User: The target is a putative glycolipid-binding domain-containing protein from Nocardiopsis, possibly just one domain of it.

Target sequence: MCELPAAWRRLGGEGTGVGTVIAERDGFRLEAAEAAAGERPYGGRLTVRTDLAWEVVRARVETVTDQGMRALDLSREGALWSVDGTRRPDLDGCVDVWAPCTPLTVTLPVRRLGLRRGEARDVAMAWVEVPGLTVRKVLRRCTRLEPSGGRECYEISDEALGTVTVTVDREGVPVDIEGLYARAA

Starting minibinder: MSEEIKNRFKQLREQLQGIDNNEYIRESLQSRLDLIEKQSDKFSDEHLKIMLQHIKEFAKEVQKQ

Predicted complex (target, then binder):
Amino acid sequence: MCELPAAWRRLGGEGTGVGTVIAERDGFRLEAAEAAAGERPYGGRLTVRTDLAWEVVRARVETVTDQGMRALDLSREGALWSVDGTRRPDLDGCVDVWAPCTPLTVTLPVRRLGLRRGEARDVAMAWVEVPGLTVRKVLRRCTRLEPSGGRECYEISDEALGTVTVTVDREGVPVDIEGLYARAA
Amino acid sequence: MSEEIKNRFKQLREQLQGIDNNEYIRESLQSRLDLIEKQSDKFSDEHLKIMLQHIKEFAKEVQKQ
């Protein structure tokens, strides 16, 4: 069986998501969606489009909660970012998007950076809070580790999540994000 | 939950059963739909329509593969 499309289960709560990566003529398109249960349930959807170098060109995040529907459109032209059509110079220099309604965006730095085992790189990314959809610049350190269980393995450190270990499939799509997501059986 | 929304759940369950190229993803989408239904009393009908539409759109992507 092909490893895409993929499904994940949230750890430590009730939530399930799906995602896929689609090659297009001018880049890649990531499609993901999640439903999370609990006291504050929400539904989320993410679409990301990149160029052939895996740099983000456009992203859209939608959330639905008991407070209503919200949507956020991000675009990048050269090094310049806009959010909902308004320039956001504070995001300039980012080439990735992170949205915690899916593990799928981990694929972006994994595929873009081409790290060798033991290499690390600091990257800046546009981090989208869910379900409120605020956006800020976050610095992350991505390190390629030795493989685990026949899967390539990365450590991702940032101020929002601390340090987590991620295993990925051959396409760079997350299989497990330690303590947060597991690929659904 | 209005009759319209009940029908949308029913129609989407039928659509998901028709996914024949990926049993793993079919079952995962069905689980996602079940989770939404379990918590459906916390959403308006309009919000449920949006959430169901997200599943429908992803199901279309699955069938293209």
């Amino acid at each position: 069986m092909c490893e895409l499309p993929a499904a994940w289960r949230r750890l430590g709560g009730e939530g399930t998501g799906v995602g896929t990566v689609i090659a297009e003529r001018d880049g890649f398109r990531l499609e993901a969606a999640e439903a999370a249960a609990g006291e504050r349930p929400y539904g989320g959807r993410l679409t990301v489009r990149t160029d052939l170098a895996w740099e983000v060109v456009r992203a859209r995040v939608e959330t639905v909660t008991d407070q209503g529907m919200r949507a956020l459109d991000l675009s990048r032209e050269g090094a310049l970012w806009s959010v909902d059509g308004t320039r956001r110079p504070d995001l300039d220099g980012c080439v990735d998007v992170w949205a915690p309604c899916t593990p799928l965006t981990v694929t972006l730095p994994v595929r873009r950076l081409g790290l060798r085992r033991g290499e690390a790189r600091d990257v800046a990314m546009a981090w989208v809070e869910v379900p409120g959809l605020t956006v800020r610049k976050v610095l992350r350190r991505c390190t390629r580790l030795e493989p685990s269980g026949g899967r390539e393995c990365y450590e991702i450190s940032d101020e929002a999540l601390g340090t987590v270990t991620v295993t990925v499939d051959r396409e760079g799509v997350p299989v497990d994000i330690e303590g947060l997501y597991a690929r659904a059986a | 939950m209005s009759e319209e929304i009940k029908n949308r759940f029913k129609q989407l369950r039928e659509q998901l059963q028709g996914i024949d190229n990926n049993e793993y993803i079919r079952e995962s989408l069905q689980s996602r739909l079940d989770l939404i239904e379990k918590q459906s009393d916390k959403f308006s009908d309009e919000h449920l329509k949006i959430m169901l539409q997200h599943i429908k759109e992803f199901a279309k992507e699955v069938q293209k593969q």

All structures and outcomes here come from computation, with binding judged by scoring predicted interfaces rather than by measurement. What does S31E/R32Q do in the binder?

Expert: It is predicted to stabilize the complex greatly, and becomes the reference. On binder helix 2, S31 has no steady partner, whereas glutamate reaches target T16. Glutamine keeps arginine's packing against target T16, E34 and A35 and adds a hydrogen bond to the A33 backbone. Binder S28 also bonds to target T16, while binder Y24 loses its backbone hydrogen bonds. A shorter, neutral side chain may suit this strand surface, though the two swaps share the credit.

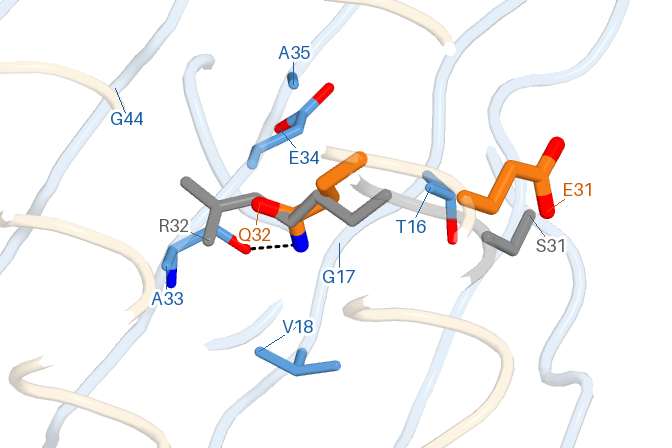
S31E/R32Q near target T16, A33, E34 and A35, with old side chains gray, new ones orange and target residues blue. The close-ups each come from a single predicted structure, whose polar contacts are dashed; the text follows the consensus of the predictions, so the two can differ.

User: What about I25D/Q39Y/F58Y?

Expert: This is far inferior by the score, and the binder docks differently. I25, on helix 2, covers target P5, A6, A7 and V18, but aspartate finds no steady partner. Binder residue 39 moves from target A37, G38 and P41 to that patch, while residue 58, on helix 3, leaves target V18 and its neighbors for R45, R60, E62 and M69. Placing a charge against nonpolar residues may upset the original pose.

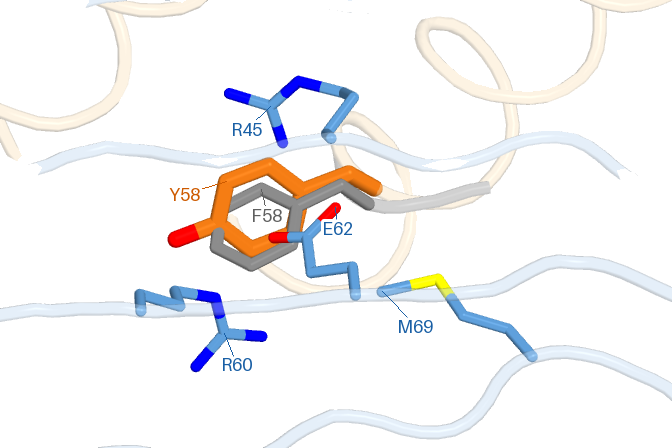
F58Y near target R45, R60, E62 and M69, with the old binder laid onto the new pose.

User: How does E31A/H54R/F58Y fare?

Expert: It is predicted to destabilize the complex severely, and no reliable pose emerges. In the reference, binder E31 touches target T16, H54 bonds to target E62 beside R45, and F58 lies across target V18, G19, T20, E31 and A32. Arginine might repel target R45, or tyrosine's hydroxyl might fit poorly, but neither idea can be checked without a pose.

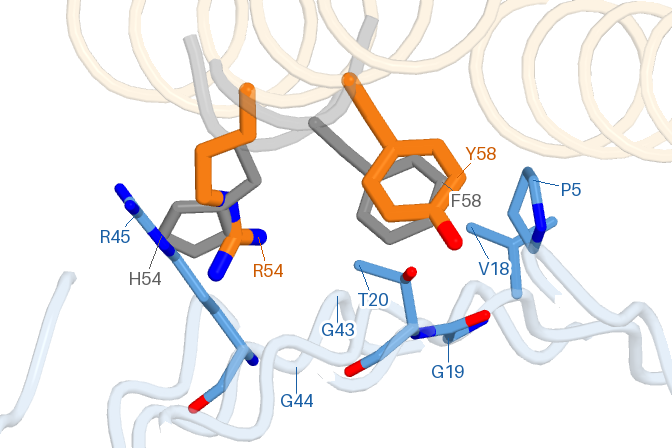
F58Y and H54R with target V18, G19, T20 and R45.

User: And S28N/L35R/K38H?

Expert: By the score, it is far inferior. All three sit on binder helix 2. Residue 28 trades its hydrogen bond with target T16 for contact with A7. Arginine gives up leucine's packing on target E14 and G15 and approaches the like-charged R9. Histidine loses lysine's salt bridge with target E14. Repulsion and lost pairing probably both contribute.

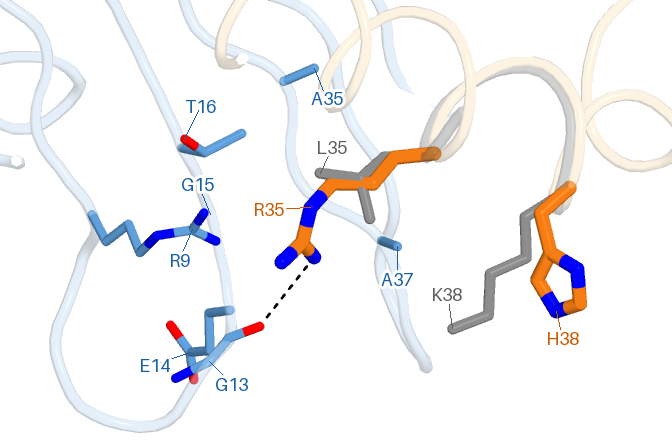
L35R and K38H near target R9, E14, G15 and A37.

User: What happens with L29V/I36W?

Expert: A large destabilization is predicted. On helix 2, valine still touches target V18, and tryptophan extends isoleucine's contact with target A35 to Y42 and G43. However, binder I25 loses target V18, S28 loses T16, and L35 loses G15. The changed side-chain sizes may shift the helix from its seat.

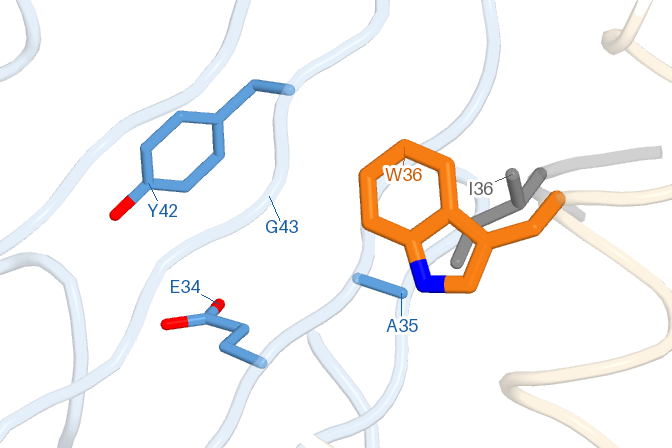
I36W beside target A35, Y42 and G43.

User: What comes of I25N/K38Y?

Expert: It is far inferior by the score, with no dependable placement of the binder. The swaps remove the isoleucine covering target P5, A6, A7 and V18, and the lysine paired with target E14. Polar asparagine is presumably a poor match for that greasy patch, and tyrosine cannot supply a positive charge.

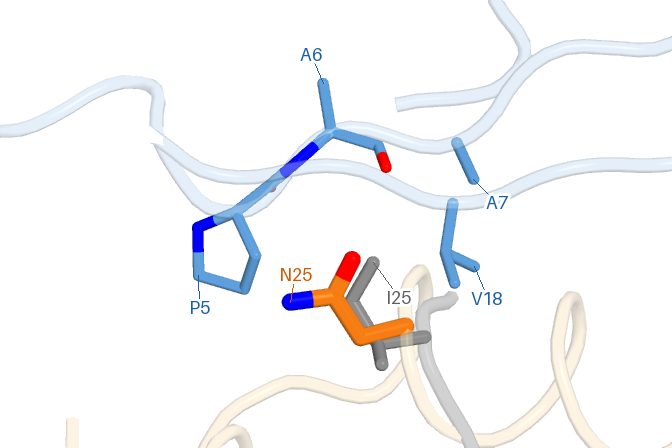
I25N by target P5, A6, A7 and V18, with the variant laid onto the reference pose.

User: How about H47R/E57D/F58Q?

Expert: These helix 3 swaps are predicted to destabilize the complex strongly. Arginine retains histidine's contacts with target V64 and G68, and aspartate keeps the salt bridge with target R45. Glutamine, though, touches only target V18 and A33, where phenylalanine spreads across G19 and its neighbors. Glycine leaves backbone exposed for a flat ring to lie on, so losing the ring is a plausible cause.

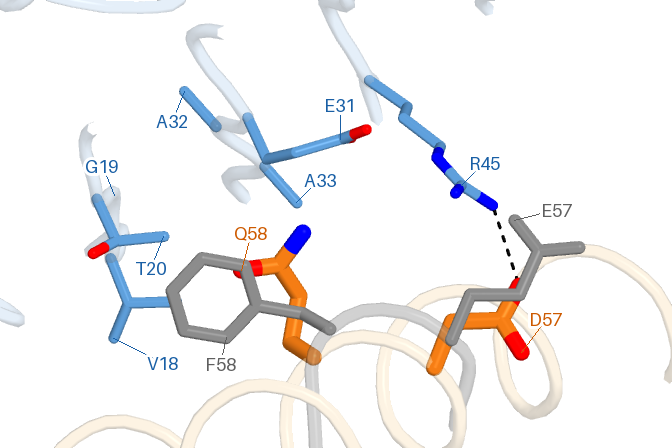
F58Q and E57D near target V18, G19, T20, A33 and R45.

User: What does L35M/Q65K do?

Expert: It is inferior by the score. Methionine keeps leucine's contacts with target E14, G15 and A37 and adds A36. At the binder's C terminus, glutamine only grazes target P5 and T20, and lysine has no steady partner. Binder Q39 also loses its packing on target G38. These small changes do not clearly explain the decline.

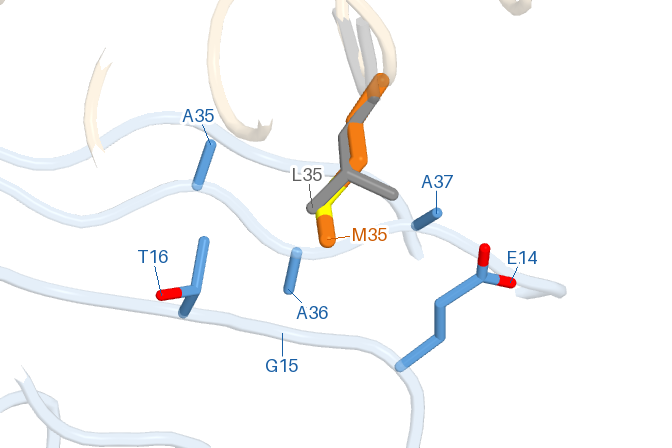
L35M against target E14, G15, A36 and A37.

User: And Q32I/M51H/V62W?

Expert: The prediction is that it destabilizes the complex. Isoleucine lies on target T16, G17 and V18, but cannot make glutamine's hydrogen bond to the A33 backbone. On helix 3, histidine adds target A35 to methionine's G43 and V64 contacts, and tryptophan touches target P5 as valine does. Binder I25 loses target A6 and A7, and S28 loses T16, so a loosened helix 2 may outweigh the gains.

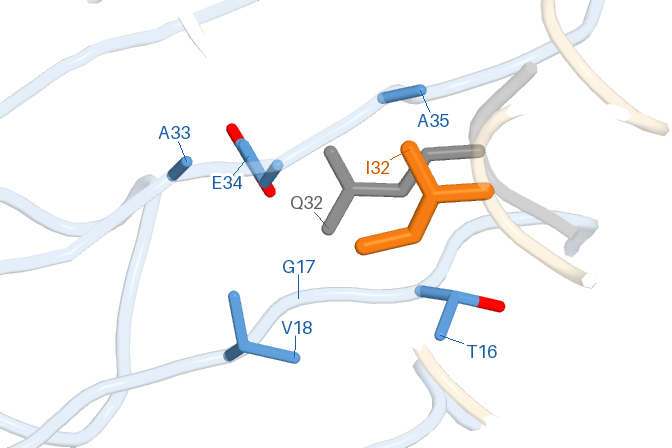
Q32I among target T16, G17, V18 and A33.

User: What is the outcome of I25V/Q32S?

Expert: By the score, it falls far below the reference. Valine keeps target P5, A6 and V18 but lets go of A7. Serine merely brushes target T16 and A35, apparently too short for glutamine's packing and backbone bond. Binder N22 gains a hydrogen bond to the target P5 backbone, and Y24 reaches target A184, without making up the difference.

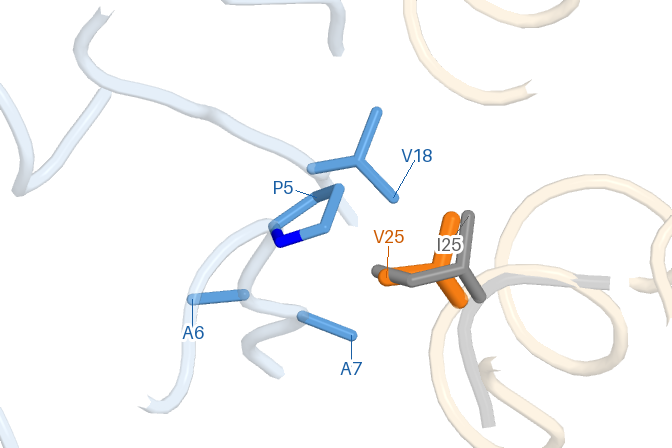
I25V beside target P5, A6, A7 and V18.

User: How does Y24F/I50Y compare?

Expert: It is predicted to destabilize the complex substantially. Binder residue 24 touches target A185 with either ring. On helix 3, tyrosine keeps isoleucine's contacts with target V64 and M69 and adds a hydrogen bond to E62. Yet binder Q39 loses its bond to the target G38 backbone. The bulkier residue 50 might shift the binder, but the contacts explain so large a drop poorly.

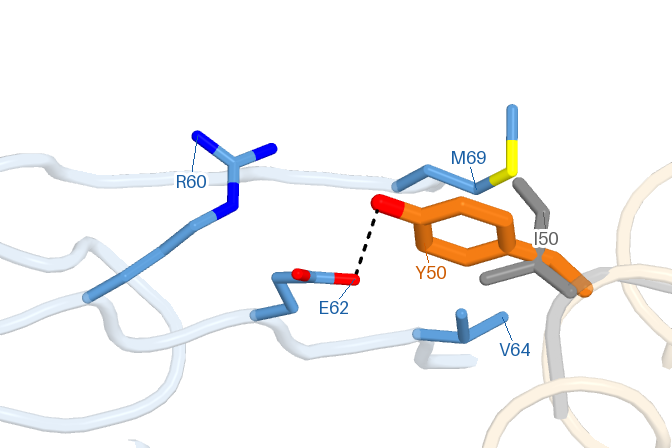
I50Y near target E62, V64 and M69.

User: What about Y24E/I50L/Q65M?

Expert: It is about level by the score, so the reference stays. Glutamate touches target A185 as tyrosine does, leucine preserves the packing on target V64 and M69, and methionine settles against target P5 and T20. This suggests that binder position 24 needs no ring and that position 50 accepts a similar aliphatic residue, although opposing effects could cancel.

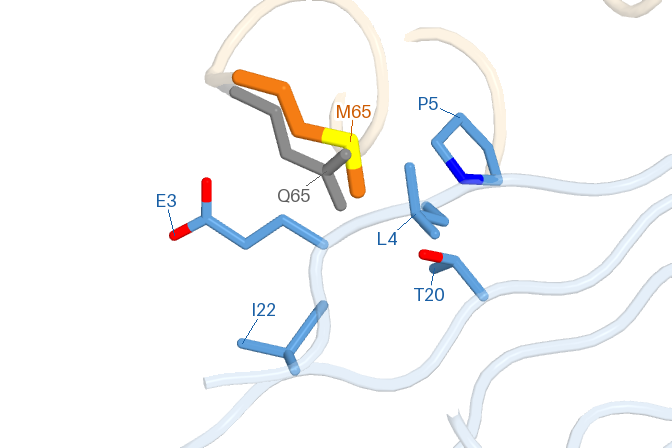
Q65M near target P5 and T20.

User: And Q39W/H54Y/F58H?

Expert: Severe destabilization is predicted, with no trustworthy pose. The swaps replace binder Q39, which bonds to the target G38 backbone, H54, which bonds to target E62, and F58, which covers the target strand around G19. Larger rings at 39 and 54 may crowd the interface, and histidine at 58 is more polar, but the cause remains unresolved.

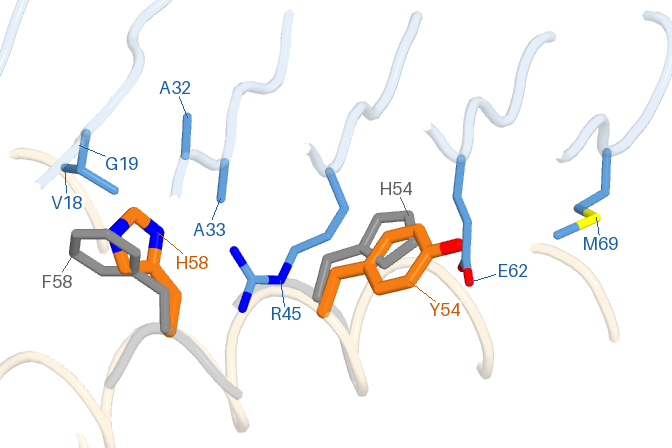
F58H and H54Y by target V18, G19, R45 and E62, with the variant laid onto the reference pose.

User: What does E31K/Q32R/I36M give?

Expert: A design far inferior by the score. Binder residue 31 loses target T16, and residue 36 loses target A35. The restored arginine bonds to the backbone of target A33 and E34, so backbone bonding at 32 is evidently not enough by itself. Binder Q32 and S28 also no longer provide their contacts with target T16, and uncovering that residue may be part of the cost.

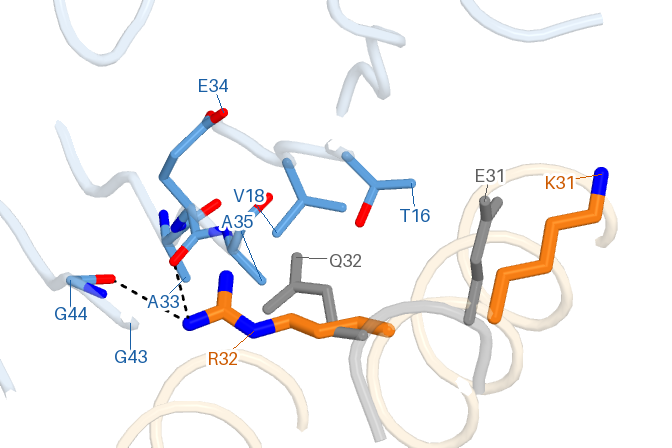
Q32R and E31K near target T16, A33, E34 and A35.

User: How does E31L/I50K/F58L fare?

Expert: It is predicted to destabilize the complex greatly. Leucine at 31 still touches target T16, and lysine at 50 adds a salt bridge with target E62 while staying on V64 and M69. Leucine at 58 keeps target V18 but loses G19 and T20, hinting that hydrophobicity alone cannot replace phenylalanine's broad face. A charge beside nonpolar target residues could also count against lysine.

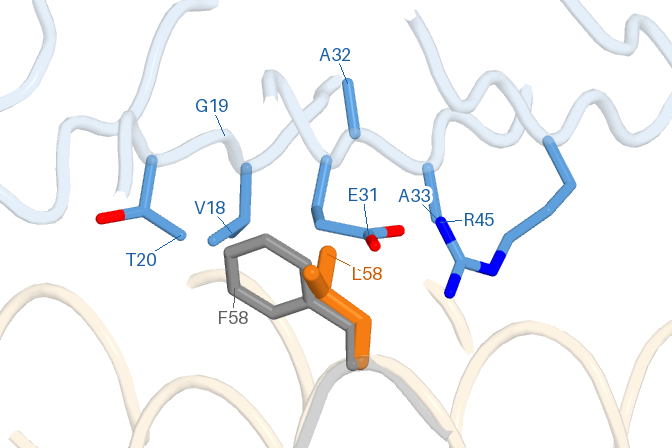
F58L over target V18, G19, T20, E31 and A32.

User: What about I25V/Q32S/Q65M?

Expert: This is far inferior by the score. Valine again loses target A7, and serine makes only glancing contact with target T16 and A35. The terminal methionine packs against target P5, but does not rescue the I25V/Q32S pair.

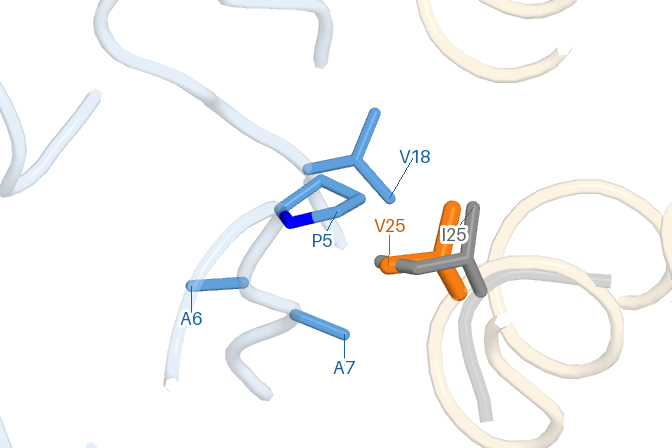
I25V with target P5, A6, A7 and V18.

User: And I25V/S28A/Q39E?

Expert: It is predicted to stabilize the complex, and becomes the reference. Valine keeps target P5 and A6 while losing A7 and V18. Alanine gives up serine's bond to target T16 and only skims the surface, but binder Q32 now bonds to the T16 backbone. Glutamate retains the bond to the target G38 backbone despite nearby, like-charged E14. Binder N22 bonds to the target P5 backbone, and Y24 reaches A184. Smaller side chains may let helix 2 sit better, though no swap is isolated. Valine's presence here points to Q32S as the likelier liability in the other I25V rounds.

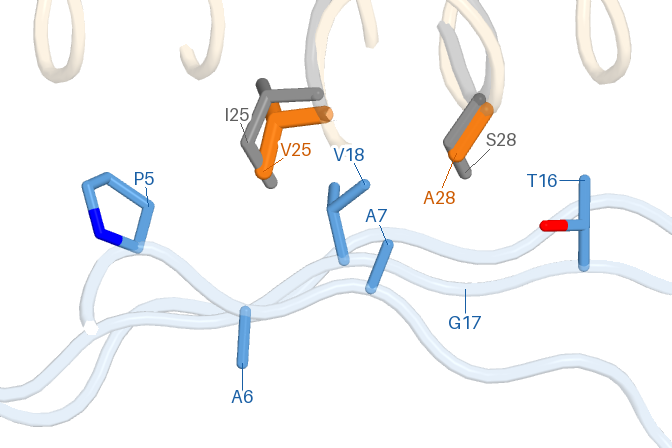
I25V and S28A near target P5, A6, A7, T16 and V18.

User: Which design is best overall, and what does this target want?

Expert: The best carries I25V/S28A/S31E/Q32 in place of the starting residues, along with Q39E, the glutamine at 32 coming from R32Q. It is far superior to the start by the score, with a confidently predicted interface.

Final sequence: MSEEIKNRFKQLREQLQGIDNNEYVREALQEQLDLIEKESDKFSDEHLKIMLQHIKEFAKEVQKQ

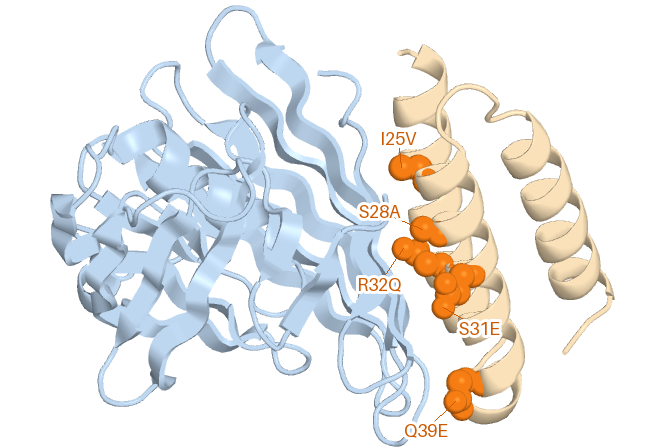
The final complex, with the target pale blue, the binder pale orange and side chains that differ from the start as orange spheres.

Since swaps always come in groups, preferences at single positions are inferences. On binder helix 2, the predictions favor a compact hydrophobic residue at 25 against target P5 and A6, a small one at 28, glutamate at 31 on target T16, and glutamine at 32 bonding to the target's backbone. They also favor keeping the aliphatic L29, L35 and I36, lysine at 38 for target E14, and glutamate or glutamine at 39 for the target G38 backbone.

On helix 3, they favor isoleucine or leucine at 50 over target V64 and M69, histidine at 54 for target E62, and phenylalanine at 58 across target V18, G19 and T20. Binder E57 and E61 pair with target R45 and R29 in the final model. Positions 24 and 65 look more flexible.

The predictions disfavor designs with polar residues at 25, serine at 32, arginine at 35 near target R9, bulky rings at 36, 39 or 50, or any of the replacements tried for F58. Extra contacts repeatedly fail to help when established ones are lost.